# Redesigning a minibinder for a BAK6-like protein

The target was disease resistance protein BAK6-like isoform X1, from Miscanthus floridulus.

Target sequence: MGLSGFLSPDIANLTGLTNISFAHNRLGGSIPNLSNLRNLQRLHLQENQLSGSVPETLGTINTLREIFLQYNNLNGTVPENLLNKTGLTYAFLPGNSFSPRPPH

Starting minibinder: MNFLSVDDDSIILKFNKNDKNIKKAKKYFLFIIKWLLKAEGYSEEEIKRKQKKAEKLFNKRVKGKKSLRFRFRKLKKILSK

Here is the predicted structure of the unmutated complex.
């Protein structure tokens, strides 16, 4: 079964979340503004059908330590405020269409 | 720690056990249940009724635990009645 349709923007109302793992589902559409998740440390969205660009608002989440987005249909530029975030572990490249290409 | 994981098999919640975090974990669980029920095309009235069933299941299972797993196969049986 798993999650399908769009990644619901209403998840941003669950402000106590520190770890979200929705990997290996059938989520489509764009990644919504998740900046209200002020305690979020780990966001695992790899292996879905997410499309569009990565929102700059993800880079405003100061607690974020881990973000995995590989194997989706994402495009555009990965925001510099994410790529330059100190101590962030990330994976963007495999299975997406980013331009310019992020380091990994 | 307020961990929410949903994969193709189950919903997993992990949290530090206290009354505040149990309330949050229940909120997260019922949010996912509503999401799944909407995707199945249930009416708002049916969703409310089925969420009450899901809440009872959560309350029964949370006793003495910091980690909960709700397999979709079992959830489907409970919620389809």

Every structure and every effect on binding described here came from computation rather than experiment.

Step 1. N2V replaced an asparagine on the binder's first strand that touched target G16 and hydrogen-bonded along the target backbone. The bottom line was improved predicted binding, and this became the working design. V2 rested against target L17 and made backbone hydrogen bonds with G16 and T18. Valine's preference for strands may have helped.

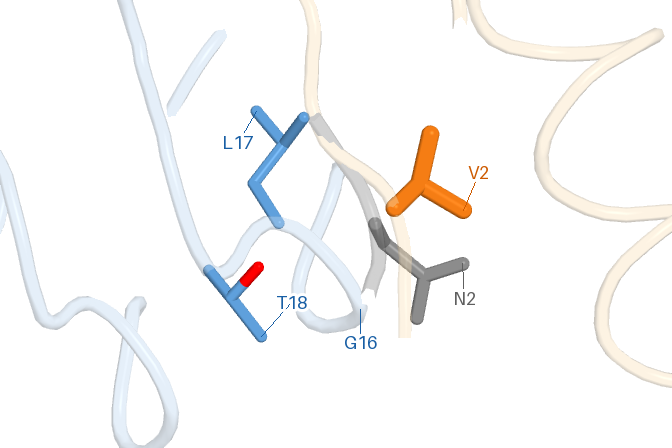
N2V beside target G16, L17 and T18, with the old side chain gray, the new one orange and target residues blue. These views use one predicted model apiece and draw its polar contacts as dashes; the discussion ignores those that don't recur across predictions.

Step 2. L4S put serine in place of a strand leucine lying against target L17 and F22. In summary, it was a large predicted setback and was discarded. No reliable bound arrangement emerged, probably because a small polar side chain could not cover this hydrophobic patch.

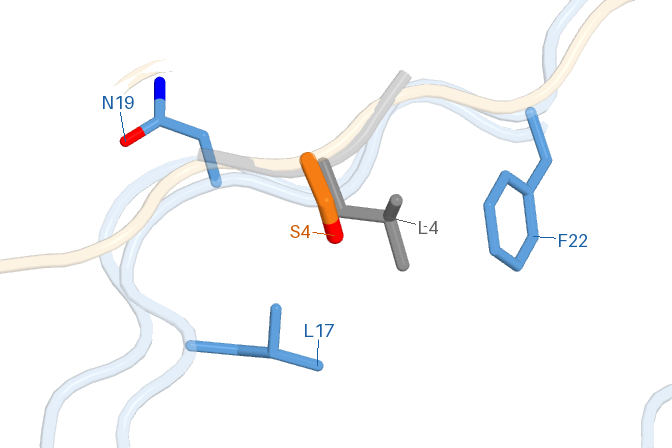
L4S laid onto the earlier pose, near target L17, N19 and F22.

Step 3. F3D changed a strand residue resting on target N19, and K24Q a first-helix residue grazing target G16. After both, predicted affinity was higher, and the working design took them on. D3 hydrogen-bonded to target T18 and the N19 backbone, while Q24 stayed peripheral. Aspartate plausibly suited these polar neighbors, though neither substitution was tested alone.

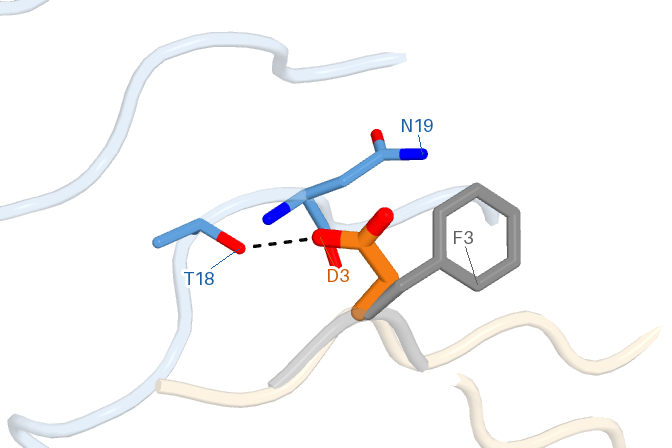
F3D beside target T18 and N19.

Step 4. V2Y replaced the valine paired with target G16 and T18, while D7A removed a strand aspartate skimming target G2 and N25. Predicted affinity fell far below that of the working design. Y2 lay against target G16 and L17, but binder M1 and D3 lost contacts, suggesting that the ring disturbed its neighbors.

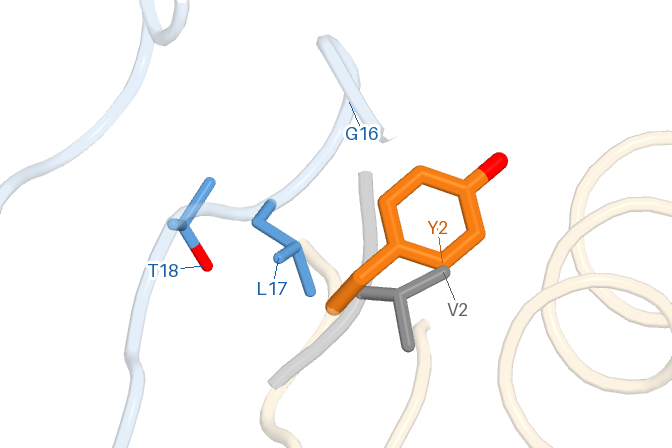
V2Y beside target G16, L17 and T18.

Step 5. W35Q replaced a first-helix tryptophan nestled among target L3, L7, F22 and L27. The bottom line was much poorer predicted binding. Glutamine hydrogen-bonded to the target backbone at S4, F6 and S8 but kept only L3 of those hydrophobic partners. Polar bonds apparently could not make up for the large ring.

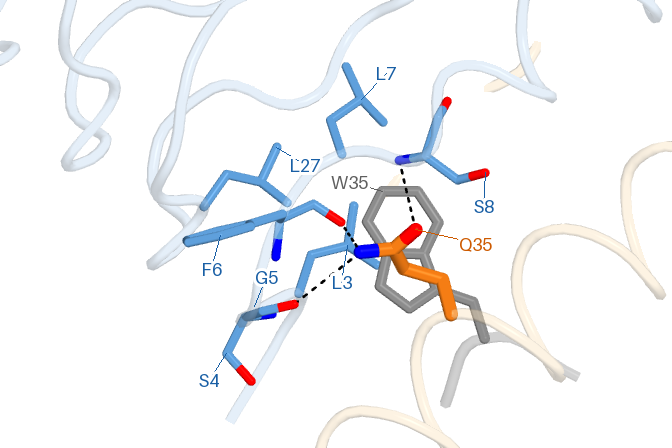
W35Q among target L3, S4, F6, L7, S8 and L27.

Step 6. M1E changed a loop residue touching target T18 and N39, D8A a loop residue at the interface margin, and F72Y a third-helix ring on target M1 and G2. In sum, the change was predicted to be neutral and was not kept. E1 lost target N39, A8 made a backbone bond to target M1, and Y72 retained its partners. Small gains and losses may have cancelled.

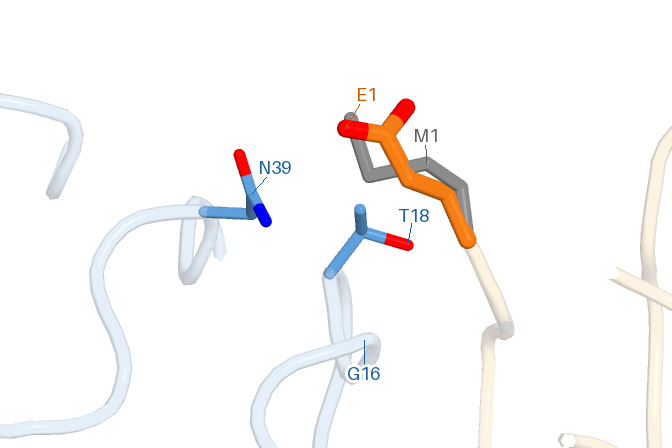
M1E near target G16, T18 and N39.

Step 7. D3Q and S5Q altered strand residues bonded to target T18 and N19 and brushing S21, respectively, while W35N replaced the tryptophan in the target's hydrophobic cluster. Afterward, predicted affinity was far lower. Q5 settled against target S21, but Q3 lost the hydrogen bonds and N35 hardly reached the target. Given step 5, losing tryptophan was the likeliest cause.

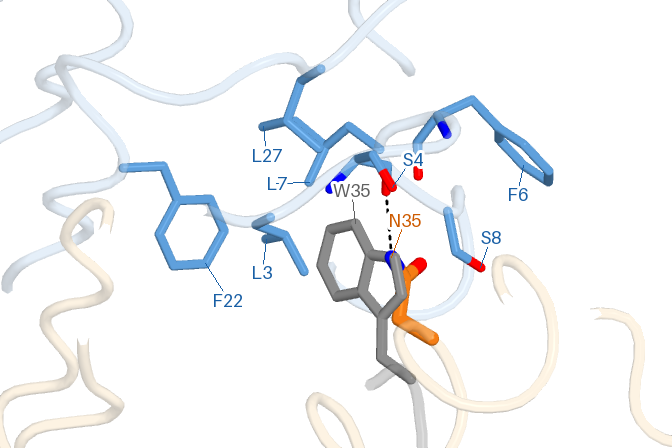
W35N among target L3, L7, F22 and L27.

Step 8. V2N restored the original asparagine where valine paired with target G16 and T18. Modelled affinity was diminished relative to the working design. N2 held target T18 but lost the G16 bond, and binder M1 lost its packing. This again suggested that valine steadied the end of the strand.

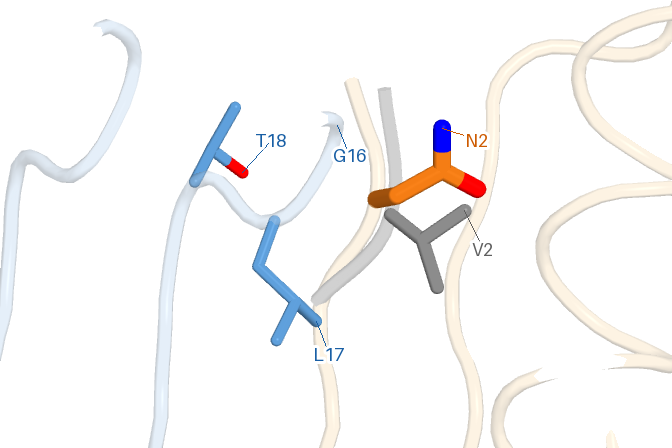
V2N beside target G16, L17 and T18.

Step 9. V2Y, at the strand position bonded to target G16 and T18, came with A39H, at a first-helix alanine just reaching target S4. The bottom line was much weaker predicted binding. H39 hydrogen-bonded to target S4, while binder W35 lost its own bond there. Y2 again leaned on target G16 and L17. Tyrosine was the shared suspect with step 4, though never isolated.

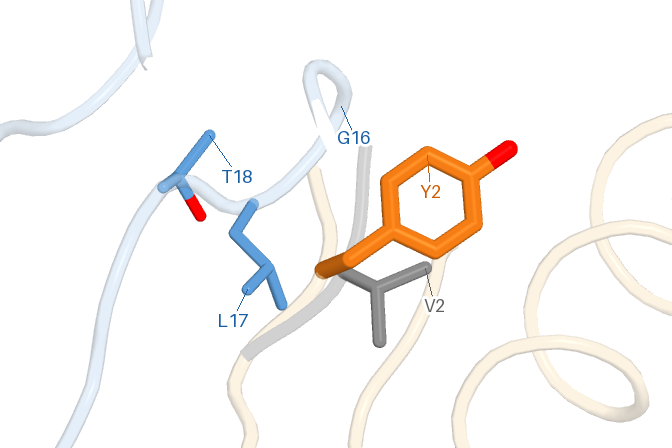
V2Y near target G16, L17 and T18.

Step 10. D3Y replaced the aspartate bonded to target T18 and N19, and F31V shrank a first-helix ring covering target D10, I11 and L14. The pair amounted to a large predicted setback. The binder shifted, Y3 lost the hydrogen bonds, and V31 no longer reached target I11. Either loss could have loosened the fit.

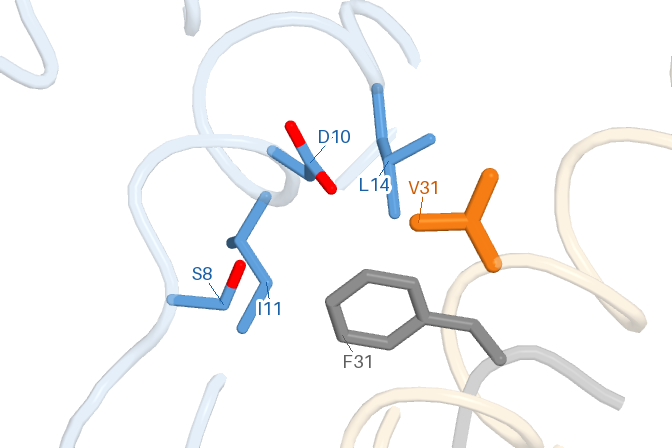
F31V near target S8, D10, I11 and L14.

Step 11. L4M changed the leucine on target L17 and F22, and D7G the aspartate skimming target G2 and N25. After these substitutions, computed affinity was lower. The contacts were essentially unchanged and did not explain why, although both new residues were more flexible.

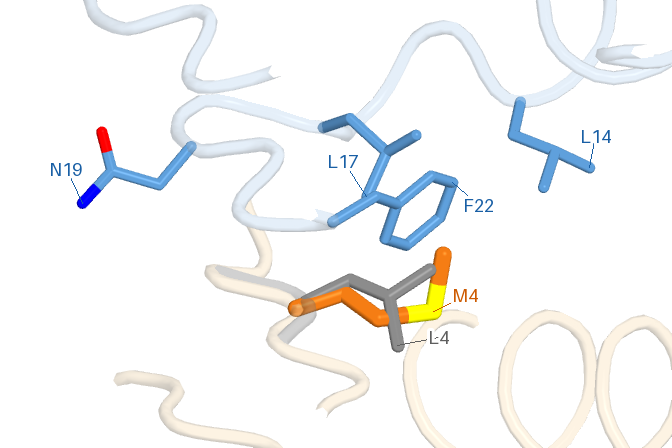
L4M near target L14, L17, N19 and F22.

Step 12. V2I and D3S changed the strand bonded to target G16, T18 and N19, while L36I altered a first-helix leucine grazing target G2 and L3. Predicted affinity was about level with the working design, which stayed in place. I2 touched target G16 and L17, and I36 touched target M1 and L3, perhaps offsetting the hydrogen bonds lost with D3.

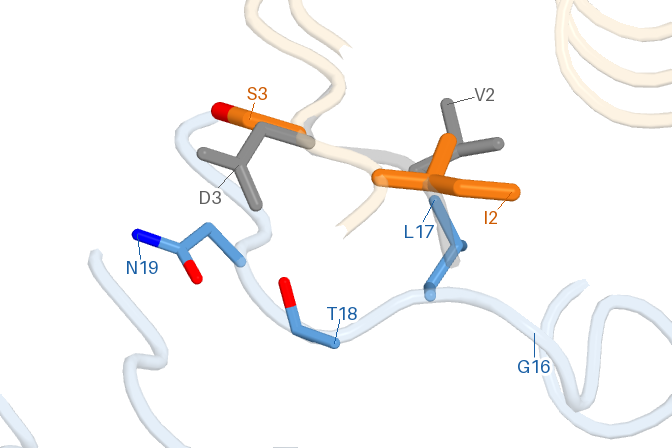
V2I and D3S along target G16, L17, T18 and N19.

Step 13. D3H, L4Y and Q24L replaced the aspartate on target T18 and N19, the leucine on L17 and F22, and the glutamine near G16. The bottom line was far poorer predicted binding. The binder could not be placed with confidence, so the cause was uncertain, but tyrosine may have been too bulky at position 4.

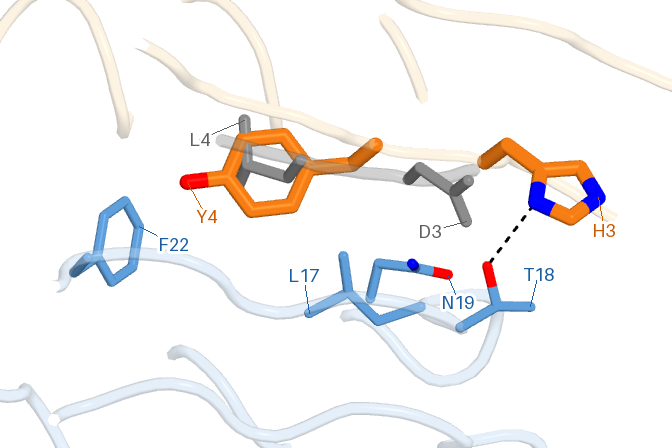
L4Y and D3H with target L17, T18, N19 and F22.

Step 14. M1G removed a side chain touching target T18 and N39, D8K reversed a peripheral loop charge, and Y28A trimmed a first-helix ring lying on target L14, G16 and L17. In summary, this was a predicted improvement, and all three entered the working design. G1 and A28 made little contact, but K8 formed a backbone bond with target M1, and binder V2 and Q24 settled on target L17 and G16. Removing bulk may have let neighbors fit better, though no single substitution could be credited.

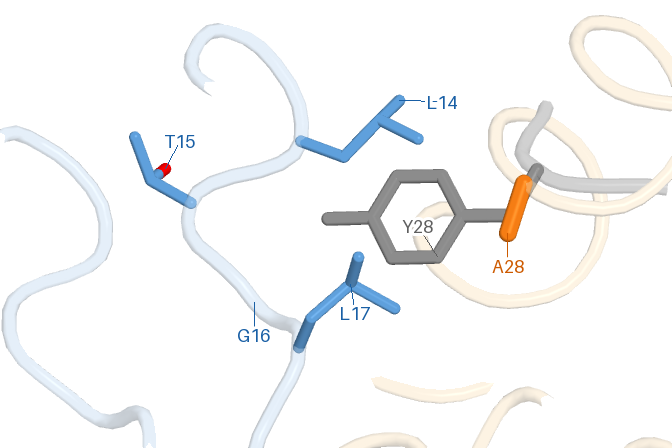
Y28A beside target L14, T15, G16 and L17.

Step 15. D3L replaced an aspartate that by now formed a salt bridge with target R42 as well as bonding to T18 and N19, and L4V shortened the leucine on target L17 and F22. Afterward, predicted affinity was about the same, and neither was kept. Binder L3 gave up the polar bonds, while V4 kept its partners and added target I20. A strand-friendly valine may have balanced the loss.

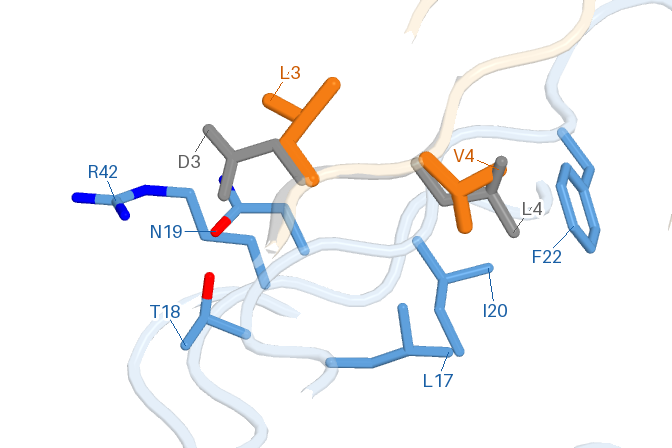
L4V and D3L near target L17, T18, N19, I20, F22 and R42.

Step 16. I32L changed a first-helix contact with target F22, while E40L and K76Y changed helix residues that respectively brushed and rested on target M1. Predicted affinity dropped below that of the working design. L32 still touched target F22 and L40 met target M1, but Y76 had no lasting contact. That loss, or the altered shape at position 32, might have been responsible.

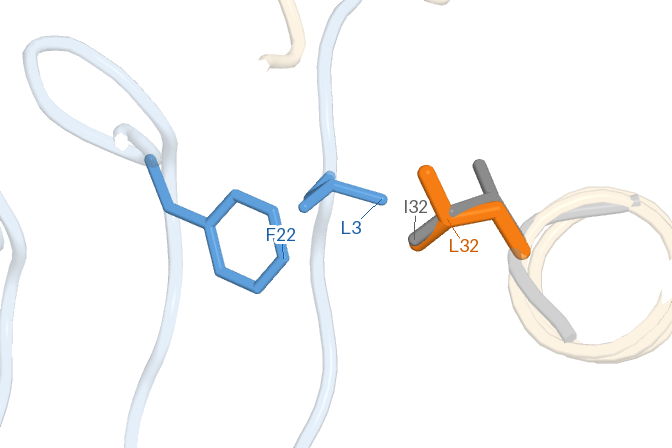
I32L near target L3 and F22.

Step 17. L4M and V6I altered strand residues that together covered target L3, L17 and F22, and K27R a first-helix lysine just reaching target L14. The bottom line was poorer predicted binding. M4 and I6 kept their partners and R27 bonded to the backbone of target N13, but binder I32 lost target F22. The reshaped strand side chains may have crowded it out.

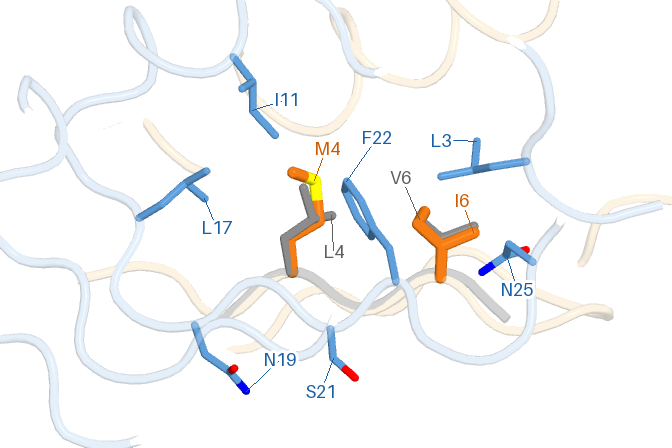
L4M and V6I near target L3, L17, S21 and F22.

Step 18. L4N and F31N put asparagines in place of the leucine on target L17 and F22 and the phenylalanine on target D10, I11 and L14. In sum, they were a large predicted setback. The binder adopted a different pose, with N4 making no consistent contact and N31 touching only target D10. Polar amides probably matched these hydrophobic surfaces poorly.

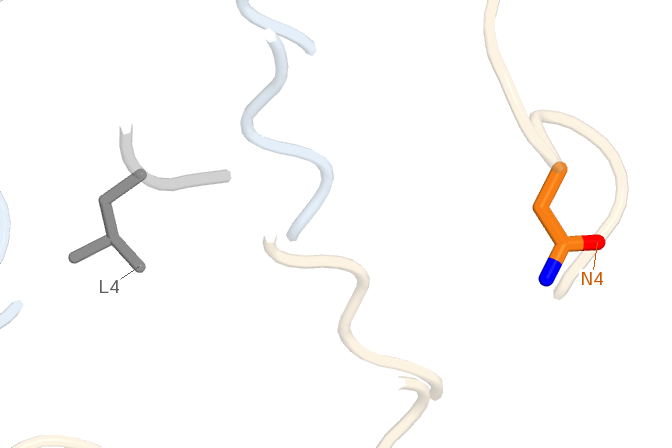
L4N, with the old binder laid onto the new pose and no target residue close enough to draw.

The best design overall came from step 14. It carried M1G, N2V, F3D, D8K, K24Q and Y28A, and was predicted to bind far better than the start, with a confidently modelled interface.

Final sequence: GVDLSVDKDSIILKFNKNDKNIKQAKKAFLFIIKWLLKAEGYSEEEIKRKQKKAEKLFNKRVKGKKSLRFRFRKLKKILSK

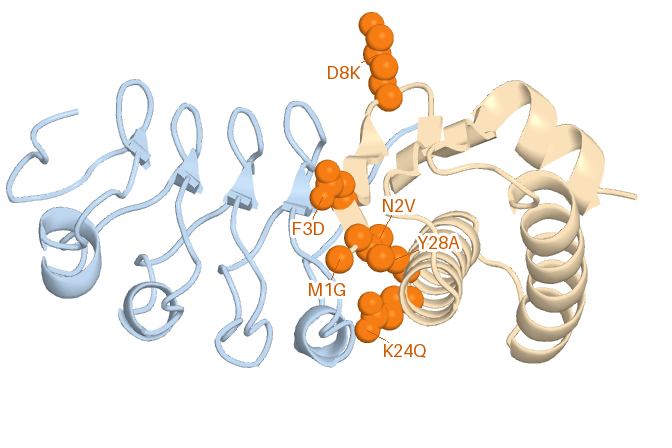
The final complex, with the target pale blue, the binder pale orange and side chains that differ from the start as orange spheres.

For this target, the predictions favored a binder strand paired with the target backbone from G16 to S21, alongside a helix covering the hydrophobic surface around target F22. On the strand, they favored valine at position 2 and a branched hydrophobic side chain at position 4: leucine, with valine tolerated in combination. Aspartate at position 3 complemented target T18, N19 and R42, though it was replaceable alongside other substitutions, and binder V6 covered target L3 and F22.

On the helix, the clearest predicted need was for the large aromatic W35. Binder F31 and I32 extended the hydrophobic face, F72 and K76 met the target's N-terminus, and position 28 needed no large ring. The predictions argued against polar replacements at binder positions 4 and 35. Less directly, since these came only in combinations, they also disfavored tyrosine at 2, methionine or tyrosine at 4, and smaller side chains at 31.